# Designing a minibinder for the thioesterase YbgC

The target, bacterial acyl-CoA thioester hydrolase YbgC: MKKNYTKVRVIYADTDAMGIVYHANYIRWFEIGRNELFREMGMVYADMETAGYHLPVTKVFCHYLKPARYDQVLCIESWIDCLRRASVRFEYAIWDEQRRDRLAEGYTVHACTNREGRVRRFPAFMLEKVIPYYPLSSSDPS

The starting binder, 68 residues long: PTLAELGLYRTTEVFDLPGEIVVEVTAIRDRRGRTVTSSIEIDFLKLGGYTFADAMDIVDEKMRRFNQ

Predicted complex (target, then binder):
């Protein structure tokens, strides 16, 4: 299974006055990870948008296990759990730098749409990049 | 073992946000009320109503109340 690993350093803007990372920032780190996963497969996320395809999120889940702190280096692990013709589910784990402690884990679900929010199948140029690593599921979006 | 057998309990809060966004926050707490673990689930019921960035700004506001 292909997984992307991307490092980020926690900055003051990510933290409260006690140096503990705000919960929503883990979800922003999920976005970094999935964009880097696409890029690693040769699919720049912005190119889909230029072609008129959007991936609005339909569901986010984040399970917080241990707090991240200012100046800590984190490792974002990202992969696709389920790829469908018009939807995709990404999975994530956020680790310390050495990938010993899991700080958070979760998933996001996205629908492929046009600019008006109408569901569309993924374009062939995207599937050609992604299918070698993640097979299409037999089910299309519910 | 059950949460009660471990001296733990679950709390859940649900927020209906503008743009047909539903946020559910769950915490597992010890008997002193300290958070052991927590989770957030966000459902975006209207496709194309908000960008991810806009949705995260709303979530940031609501989640600040659960920080520490």
């Amino acid at each position: 299974m292909k997984k992307n690993y991307t490092k980020v350093r926690v900055i003051y803007a990510d933290t409260d006055a006690m140096g503990i990372v705000y919960h929503a920032n883990y979800i922003r780190w999920f976005e970094i990870g999935r964009n880097e996963l696409f890029r690693e497969m040769g699919m720049v996320y912005a190119d889909m948008e230029t072609a008129g395809y959007h991936l609005p999120v339909t569901k986010v889940f984040c399970h917080y296990l241990k707090p991240a702190r200012y100046d800590q280096v984190l490792c974002i692990e990202s992969w696709i759990d389920c790829l469908r013709r018009a939807s995709v589910r990404f999975e994530y784990a956020i680790w310390d730098e050495q990938r010993r402690d899991r700080l958070a884990e979760g998933y996001t679900v996205h629908a492929c749409t046009n600019r008006e929010g109408r569901v569309r199948r993924f374009p062939a140029f995207m599937l050609e990049k992604v299918i070698p690593y993640y097979p299409l599921s037999s089910s299309d979006p519910s | 073992p059950t949460l009660a057998e471990l001296g733990l309990y679950r709390t859940t809060e649900v927020f209906d946000l503008p743009g047909e966004i539903v946020v559910e926050v769950t915490a597992i707490r010890d008997r002193r009320g300290r958070t052991v673990t927590s989770s957030i689930e966000i459902d975006f019921l209207k496709l194309g109503g908000y960008t991810f960035a806009d949705a995260m700004d709303i979530v940031d506001e609501k989640m600040r109340r659960f920080n520490q």

The site combines an exposed target strand, T58 to Y64, with a neighboring helical surface that includes H23, A24, I27 and R28. The binder's third strand pairs with the target strand through backbone hydrogen bonds, while its helix lies against the helical surface.

All structures and binding outcomes here are computed; none comes from an experiment. Each round makes substitutions in the running best binder and compares the result with it.

## The paired strands and the adjoining helix

Round 1 makes D43I+N67V, which is predicted to be harmless. Binder D43 forms a salt bridge with target K59, and isoleucine instead rests against that lysine, whose long side chain offers nonpolar surface. Position 67 only grazes target H23 in either form. The salt bridge appears dispensable, but with no gain the starting design remains the running best.

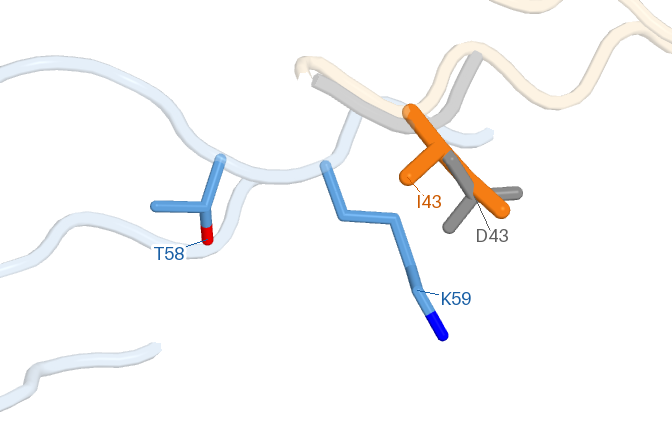
D43I beside target T58 and K59, with the old side chain in gray, the new one in orange and target residues in blue. Throughout, dashed lines are the polar contacts of just the one model drawn; some don't hold up in repeat predictions, and the text doesn't count them.

Round 2, S39R+D60E, is predicted to impair binding severely. Binder S39 originally lies against target F61 and H63, while D60 touches target A24 and pairs with R28. The variant cannot be placed reliably, so its contacts are unknown. Arginine adds bulk and charge, and glutamate extends the acid's reach; either could be responsible.

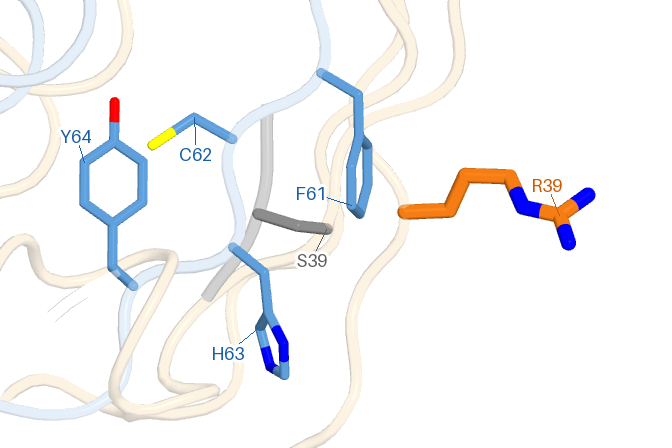
S39R, laid onto the earlier design's pose, with target F61, C62, H63 and Y64.

With S39F+I40V in round 3, predicted affinity is essentially unchanged. Phenylalanine meets the same target F61 and H63, and valine keeps both the backbone bond to target C62 and the packing on C62 and Y64. Binder T37 gains hydrogen bonds to target H63 and Y64, while binder D57 loses its salt bridge to target R28. Position 39 evidently has room for a ring, so size alone is unlikely to explain round 2.

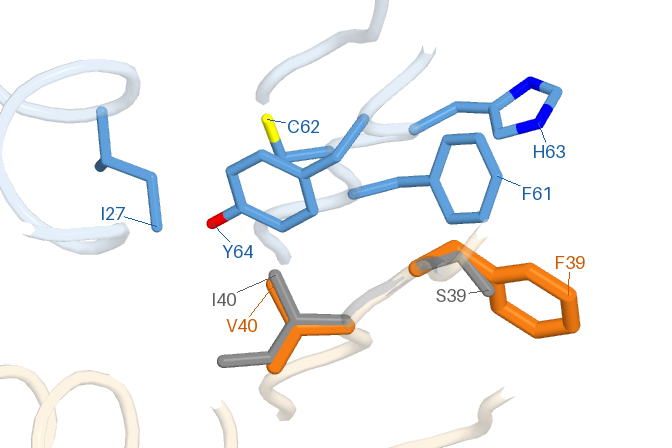
I40V and S39F with target I27, F61, C62, H63 and Y64.

Round 4 introduces S38R+I42R, giving a far poorer predicted binder. Both positions belong to the strand pairing: binder S38 bonds to the backbone of target Y64, and I42 bonds to and packs against target V60. No trustworthy pose emerges. A long, charged side chain plausibly fits badly beside valine, although the two arginines cannot be judged separately.

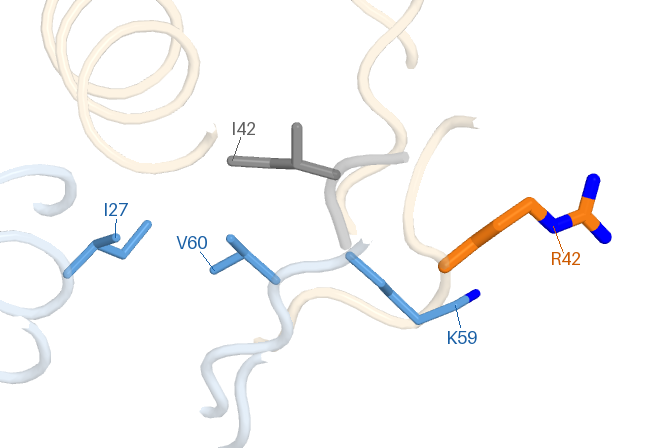
I42R, laid onto the earlier design's pose, with target I27, K59 and V60.

In round 5, T11V+D57A is predicted to be very harmful, and again the binder's placement is uncertain. Binder T11 has no lasting contact with the target, whereas D57 pairs with target R28. Alanine cannot make that salt bridge, but round 3 loses it without penalty. The known contacts therefore leave this result unexplained.

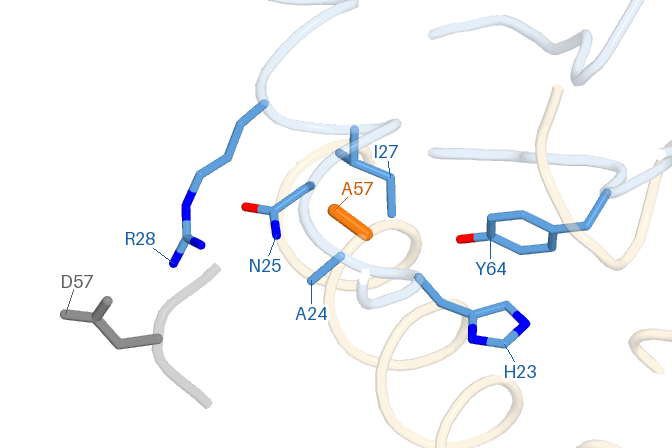
D57A, laid onto the earlier design's pose, with target H23, A24, N25, I27, R28 and Y64.

Round 6 tests T37D+E41R and leaves predicted binding about level. Binder T37 only brushes the target, while aspartate packs against target H63 and hydrogen bonds to it. Arginine at 41 gives up the salt bridge to target K59 and bonds to target Y107. The new polar contacts may offset the lost one.

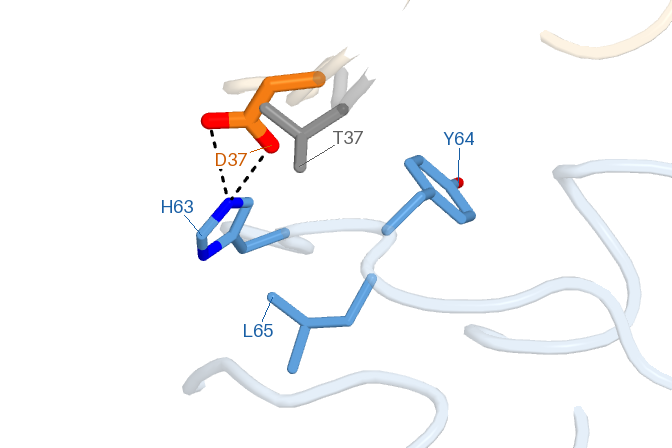
T37D with target H63, Y64 and L65.

## Side chains around target V57, V60 and I27

The round 7 variant, I42W+D60W, is predicted to bind much more weakly. W42 retains the backbone bond and packing with target V60. W60 lies against target Y22 and A24, but neither it nor binder D57 now pairs with target R28. Losing both salt bridges may matter, as may accommodating two large rings. Binder T37 gains the same hydrogen bonds as in round 3, without rescuing the design.

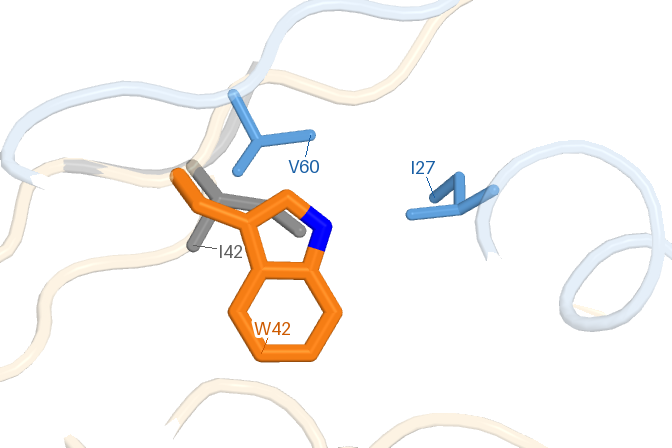
I42W with target I27 and V60.

F52Y+N67W, in round 8, is predicted to be neutral. Binder F52 touches target I27 and V57, and tyrosine keeps only V57. W67 reaches target H23, K66 and P67, while binder D57 again loses target R28. Extra contact at the end of the helix brings no net benefit, though it could mask a small cost at 52.

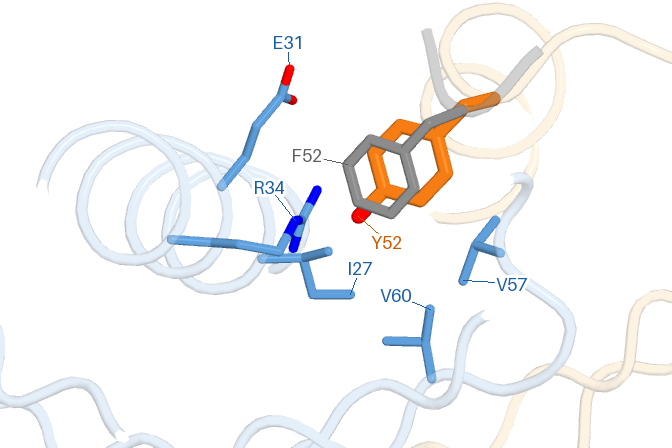
F52Y with target I27, E31, R34, V57 and V60.

For round 9, S39Y+F44V, predicted affinity is lower. Y39 keeps the contacts with target F61 and H63. V44 preserves the backbone bond and packing with target T58 but no longer reaches target V57. Since a ring at 39 is tolerated in round 3, the shorter side chain at 44 is the likelier cause.

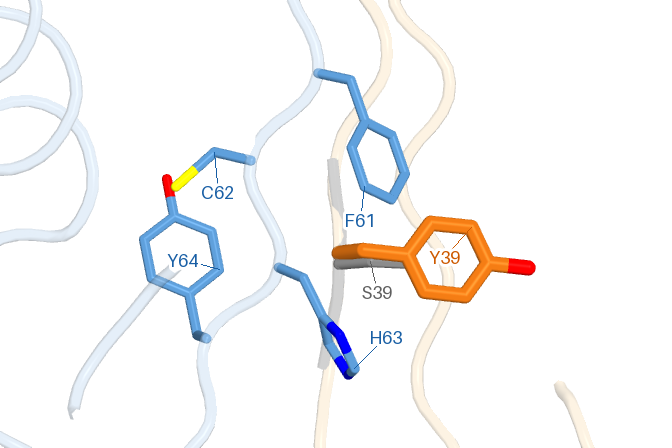
S39Y with target F61, C62, H63 and Y64.

Round 10 makes D43E+M56E, which is predicted to improve binding greatly. E43 packs against target K59 in place of the aspartate's salt bridge. Binder M56 touches target I27, and E56 touches both I27 and R28, although it also approaches the like charge of target E31. Binder E41 gains contacts with target K59 and Y107, and F52 with target T108. Binder I40 and I42 lose some packing, and D57 its salt bridge.

These mixed changes do not clearly account for so large a gain, and neither substitution can claim it alone. Both are carried forward in the new running best.

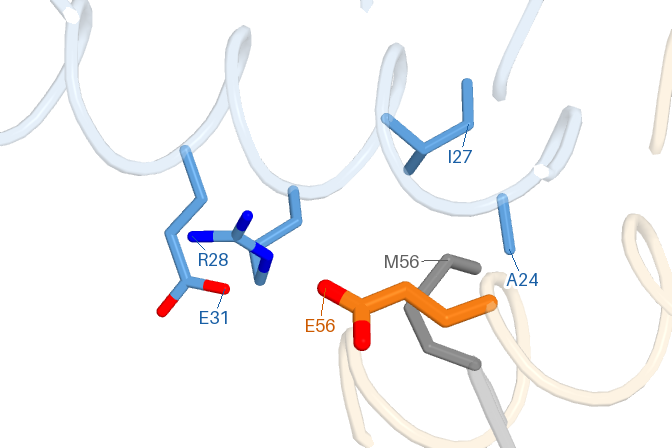
M56E with target A24, I27, R28 and E31.

## The strand's ends and the helix face

Round 11, V36L+S38V, yields a much poorer predicted binder. Position 36 still barely reaches target L65. V38 keeps the backbone bond to target Y64 and adds side-chain packing there, but binder T37, F52 and E56 lose contact with target L65, E31 and I27, respectively. A larger residue at 38 may shift the binder, which would also fit round 4.

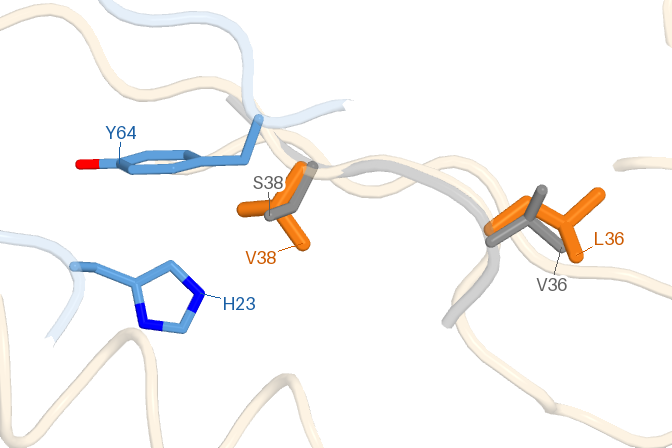
S38V and V36L with target H23 and Y64.

F44I+L47M is predicted to impair binding in round 12. I44 retains the phenylalanine's contacts with target V57 and T58, while the loop residue at 47 moves from target A111 to T58 and V119. Isoleucine may fill its space less well than a flat ring, or leucine may suit A111 better than flexible methionine does.

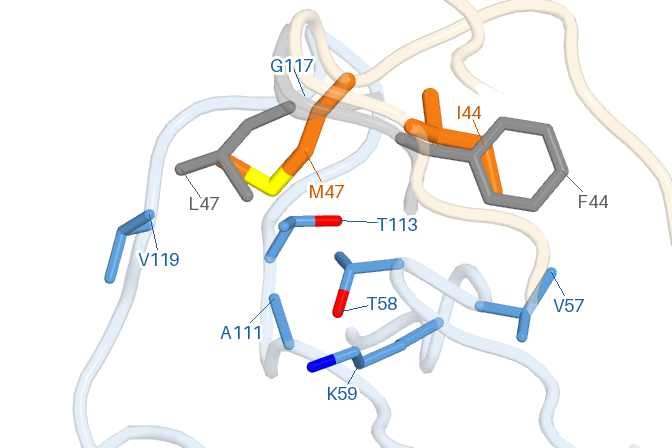
L47M and F44I with target V57, T58, K59, A111, T113, G117 and V119.

Round 13 brings F52M+A55Y, and predicted affinity is lower. Binder F52 by now touches target I27, E31, V57, V60 and T108; methionine keeps only I27. Y55 merely skims target I27 and V57, and binder E56 loses its packing on target I27 and R28. Removing one ring and adding another nearby seems to seat the helix less well.

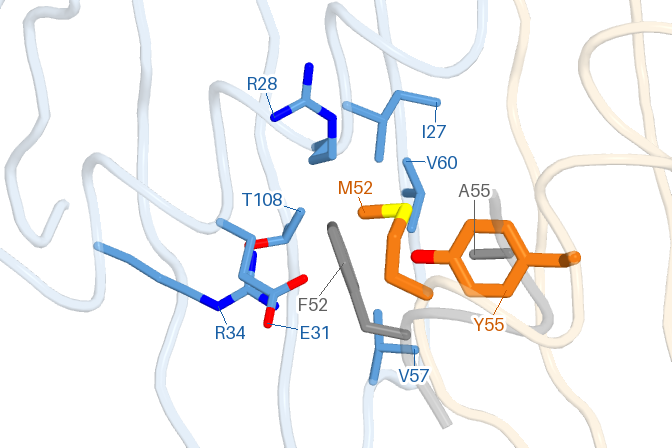
F52M and A55Y with target I27, R28, E31, R34, V57, V60 and T108.

In round 14, V59T+K62M is predicted to be helpful. Threonine, similar to valine in shape, keeps the contacts with target H23, A24 and I27. Position 62 makes no persistent target contact before or after. The visible changes lie elsewhere: binder Y50 gains a backbone bond to target V57, I40 regains target Y64, and F52 moves away from target I27 and V57 toward F30. The benefit may thus be indirect, through a reseating of the binder. This variant becomes the running best.

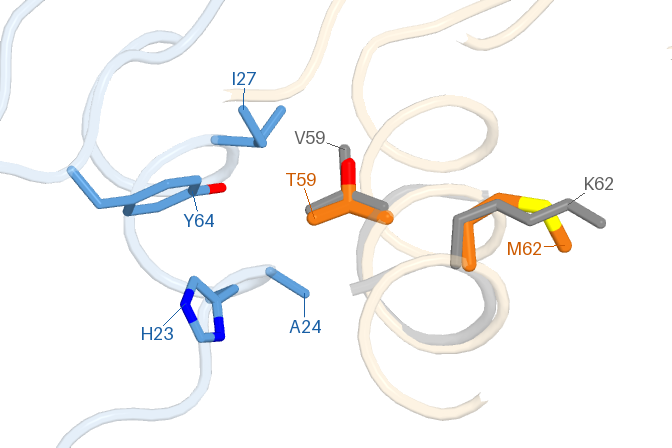
V59T and K62M with target H23, A24, I27 and Y64.

## Packing along the target's strand and helices

Round 15, F44M+M63F, makes little difference to predicted binding. M44 preserves the contacts with target V57 and T58, suggesting that a long nonpolar chain can stand in for the ring. F63 keeps target H23 and adds Y64, but binder I40 loses Y64, so the packing is largely redistributed. The running best stays as it is.

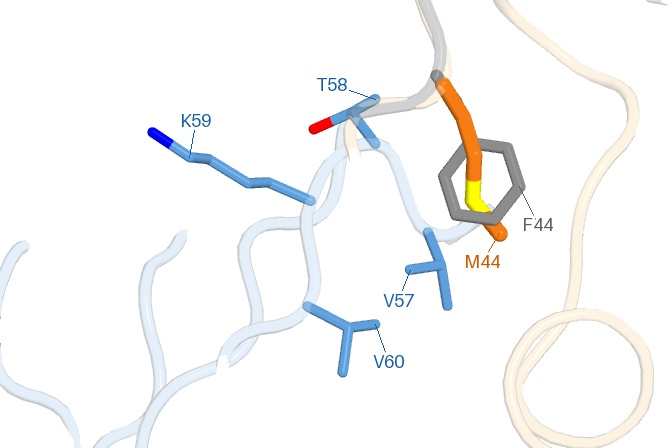
F44M with target V57, T58, K59 and V60.

With F44Y+F52H, round 16 is predicted to bind more weakly. Y44 maintains the contacts with target V57 and T58. Binder F52 lies among target F30, E31, R34, T108 and H110. Histidine keeps E31 and R34 and gains packing and a hydrogen bond with target I27, but loses the other three. The smaller, more polar ring probably fills this pocket less well, though the hydroxyl at 44 could contribute.

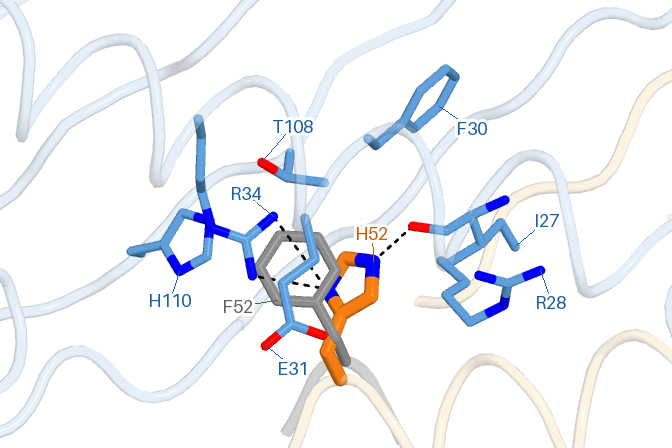
F52H with target I27, R28, F30, E31, R34, T108 and H110.

Round 17 combines S39T+E56M, which is predicted to be harmless without being helpful. T39 keeps target F61 and H63. The restored M56 packs on target A24, I27 and R28 and removes the like-charge approach to target E31. Glutamate at 56 therefore seems unnecessary in this background, despite belonging to the round 10 pair. The running best retains it.

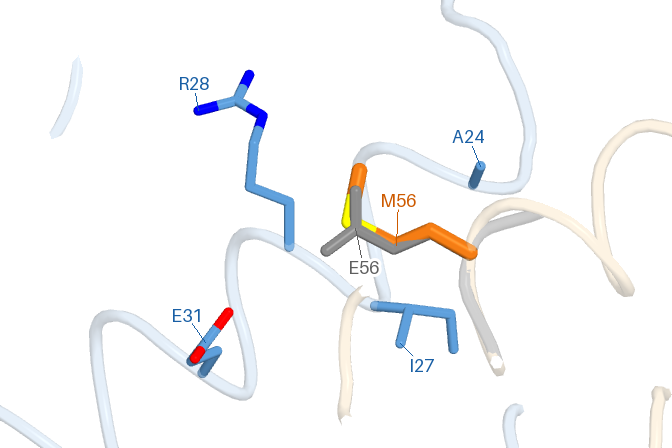
E56M with target A24, I27, R28 and E31.

E43D+G49L, in round 18, gives a poorer predicted binder. Binder E43 now only grazes target T58, whereas aspartate restores the salt bridge to target K59. Leucine at 49 loses glycine's faint contact with target P56, and binder L47 leaves target A111. Glycine permits backbone angles that leucine disfavors, so the loop may be distorted. Whichever substitution is responsible, regaining the salt bridge does not compensate.

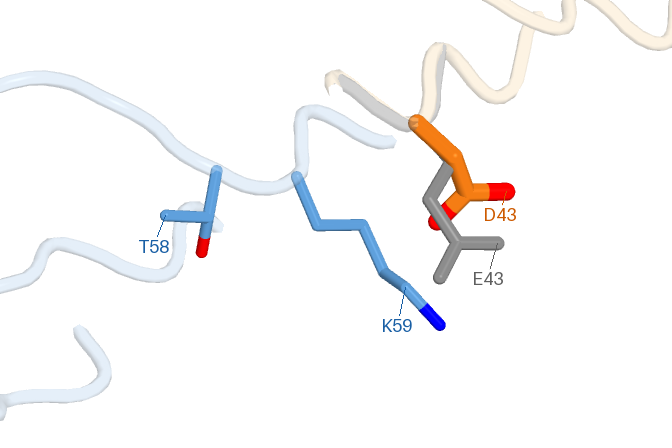
E43D with target T58 and K59.

Round 19, F52H+A55T, is predicted to be harmful. H52 touches target I27 and hydrogen bonds to target E31, but loses F30, R34, T108 and H110. T55 keeps alanine's contact with target V60, while binder Y50 loses its backbone bond to target V57. Histidine at 52 has now accompanied a decline with two different partners, strengthening the inference that this pocket prefers a larger, less polar ring.

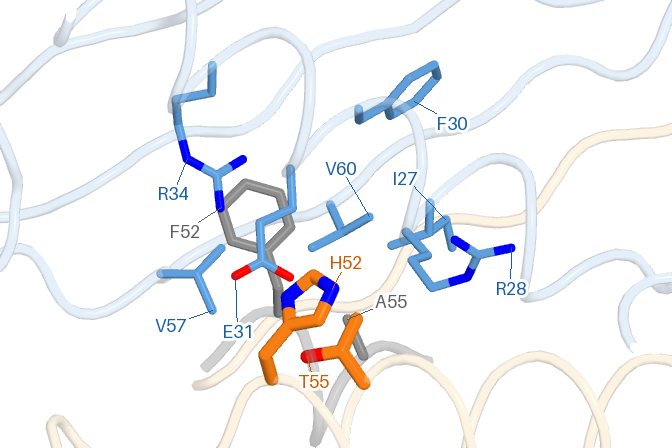
F52H and A55T with target I27, R28, F30, E31, R34, V57 and V60.

## The whole interface

The overall best is the round 14 design, carrying D43E+M56E+V59T+K62M: PTLAELGLYRTTEVFDLPGEIVVEVTAIRDRRGRTVTSSIEIEFLKLGGYTFADAEDITDEMMRRFNQ

It is predicted to bind far more tightly than the starting design, and its interface is modelled with confidence.

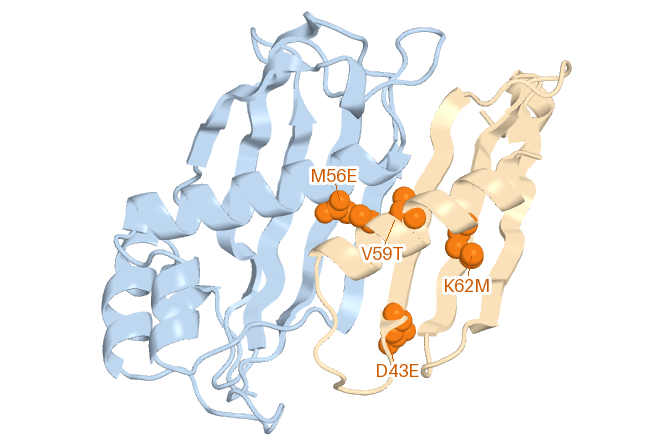
The final complex, with the target in pale blue, the binder in pale orange and the side chains that differ from the start as orange spheres.

The predictions favor a binder that pairs along the target strand: S38 with target Y64, I40 with C62, I42 with V60, F44 with T58, and Y50 with V57. They favor a small residue at binder 38, an aliphatic one at 40 and isoleucine at 42. Position 44 appears to need nonpolar reach toward target V57, from phenylalanine or methionine. Binder 39 accepts serine, threonine or phenylalanine, and individual salt bridges to target K59 look optional.

In the binder's loop and helix, the predictions favor L47 against target A111, glycine at 49, phenylalanine in the pocket beside target F30, and alanine at 55. Glutamate or methionine at 56, threonine at 59, and methionine or phenylalanine at 63 cover the surface formed by target H23, A24, I27 and R28. E43 and M62 are worth retaining, though their separate contributions are unknown.

Because every round changes two residues, the cautions are inferences too. The predictions argue against arginine at binder 38, 39 or 42, valine at 38, tryptophan at 42, valine or isoleucine at 44, histidine or methionine at 52, and replacing D57 or D60.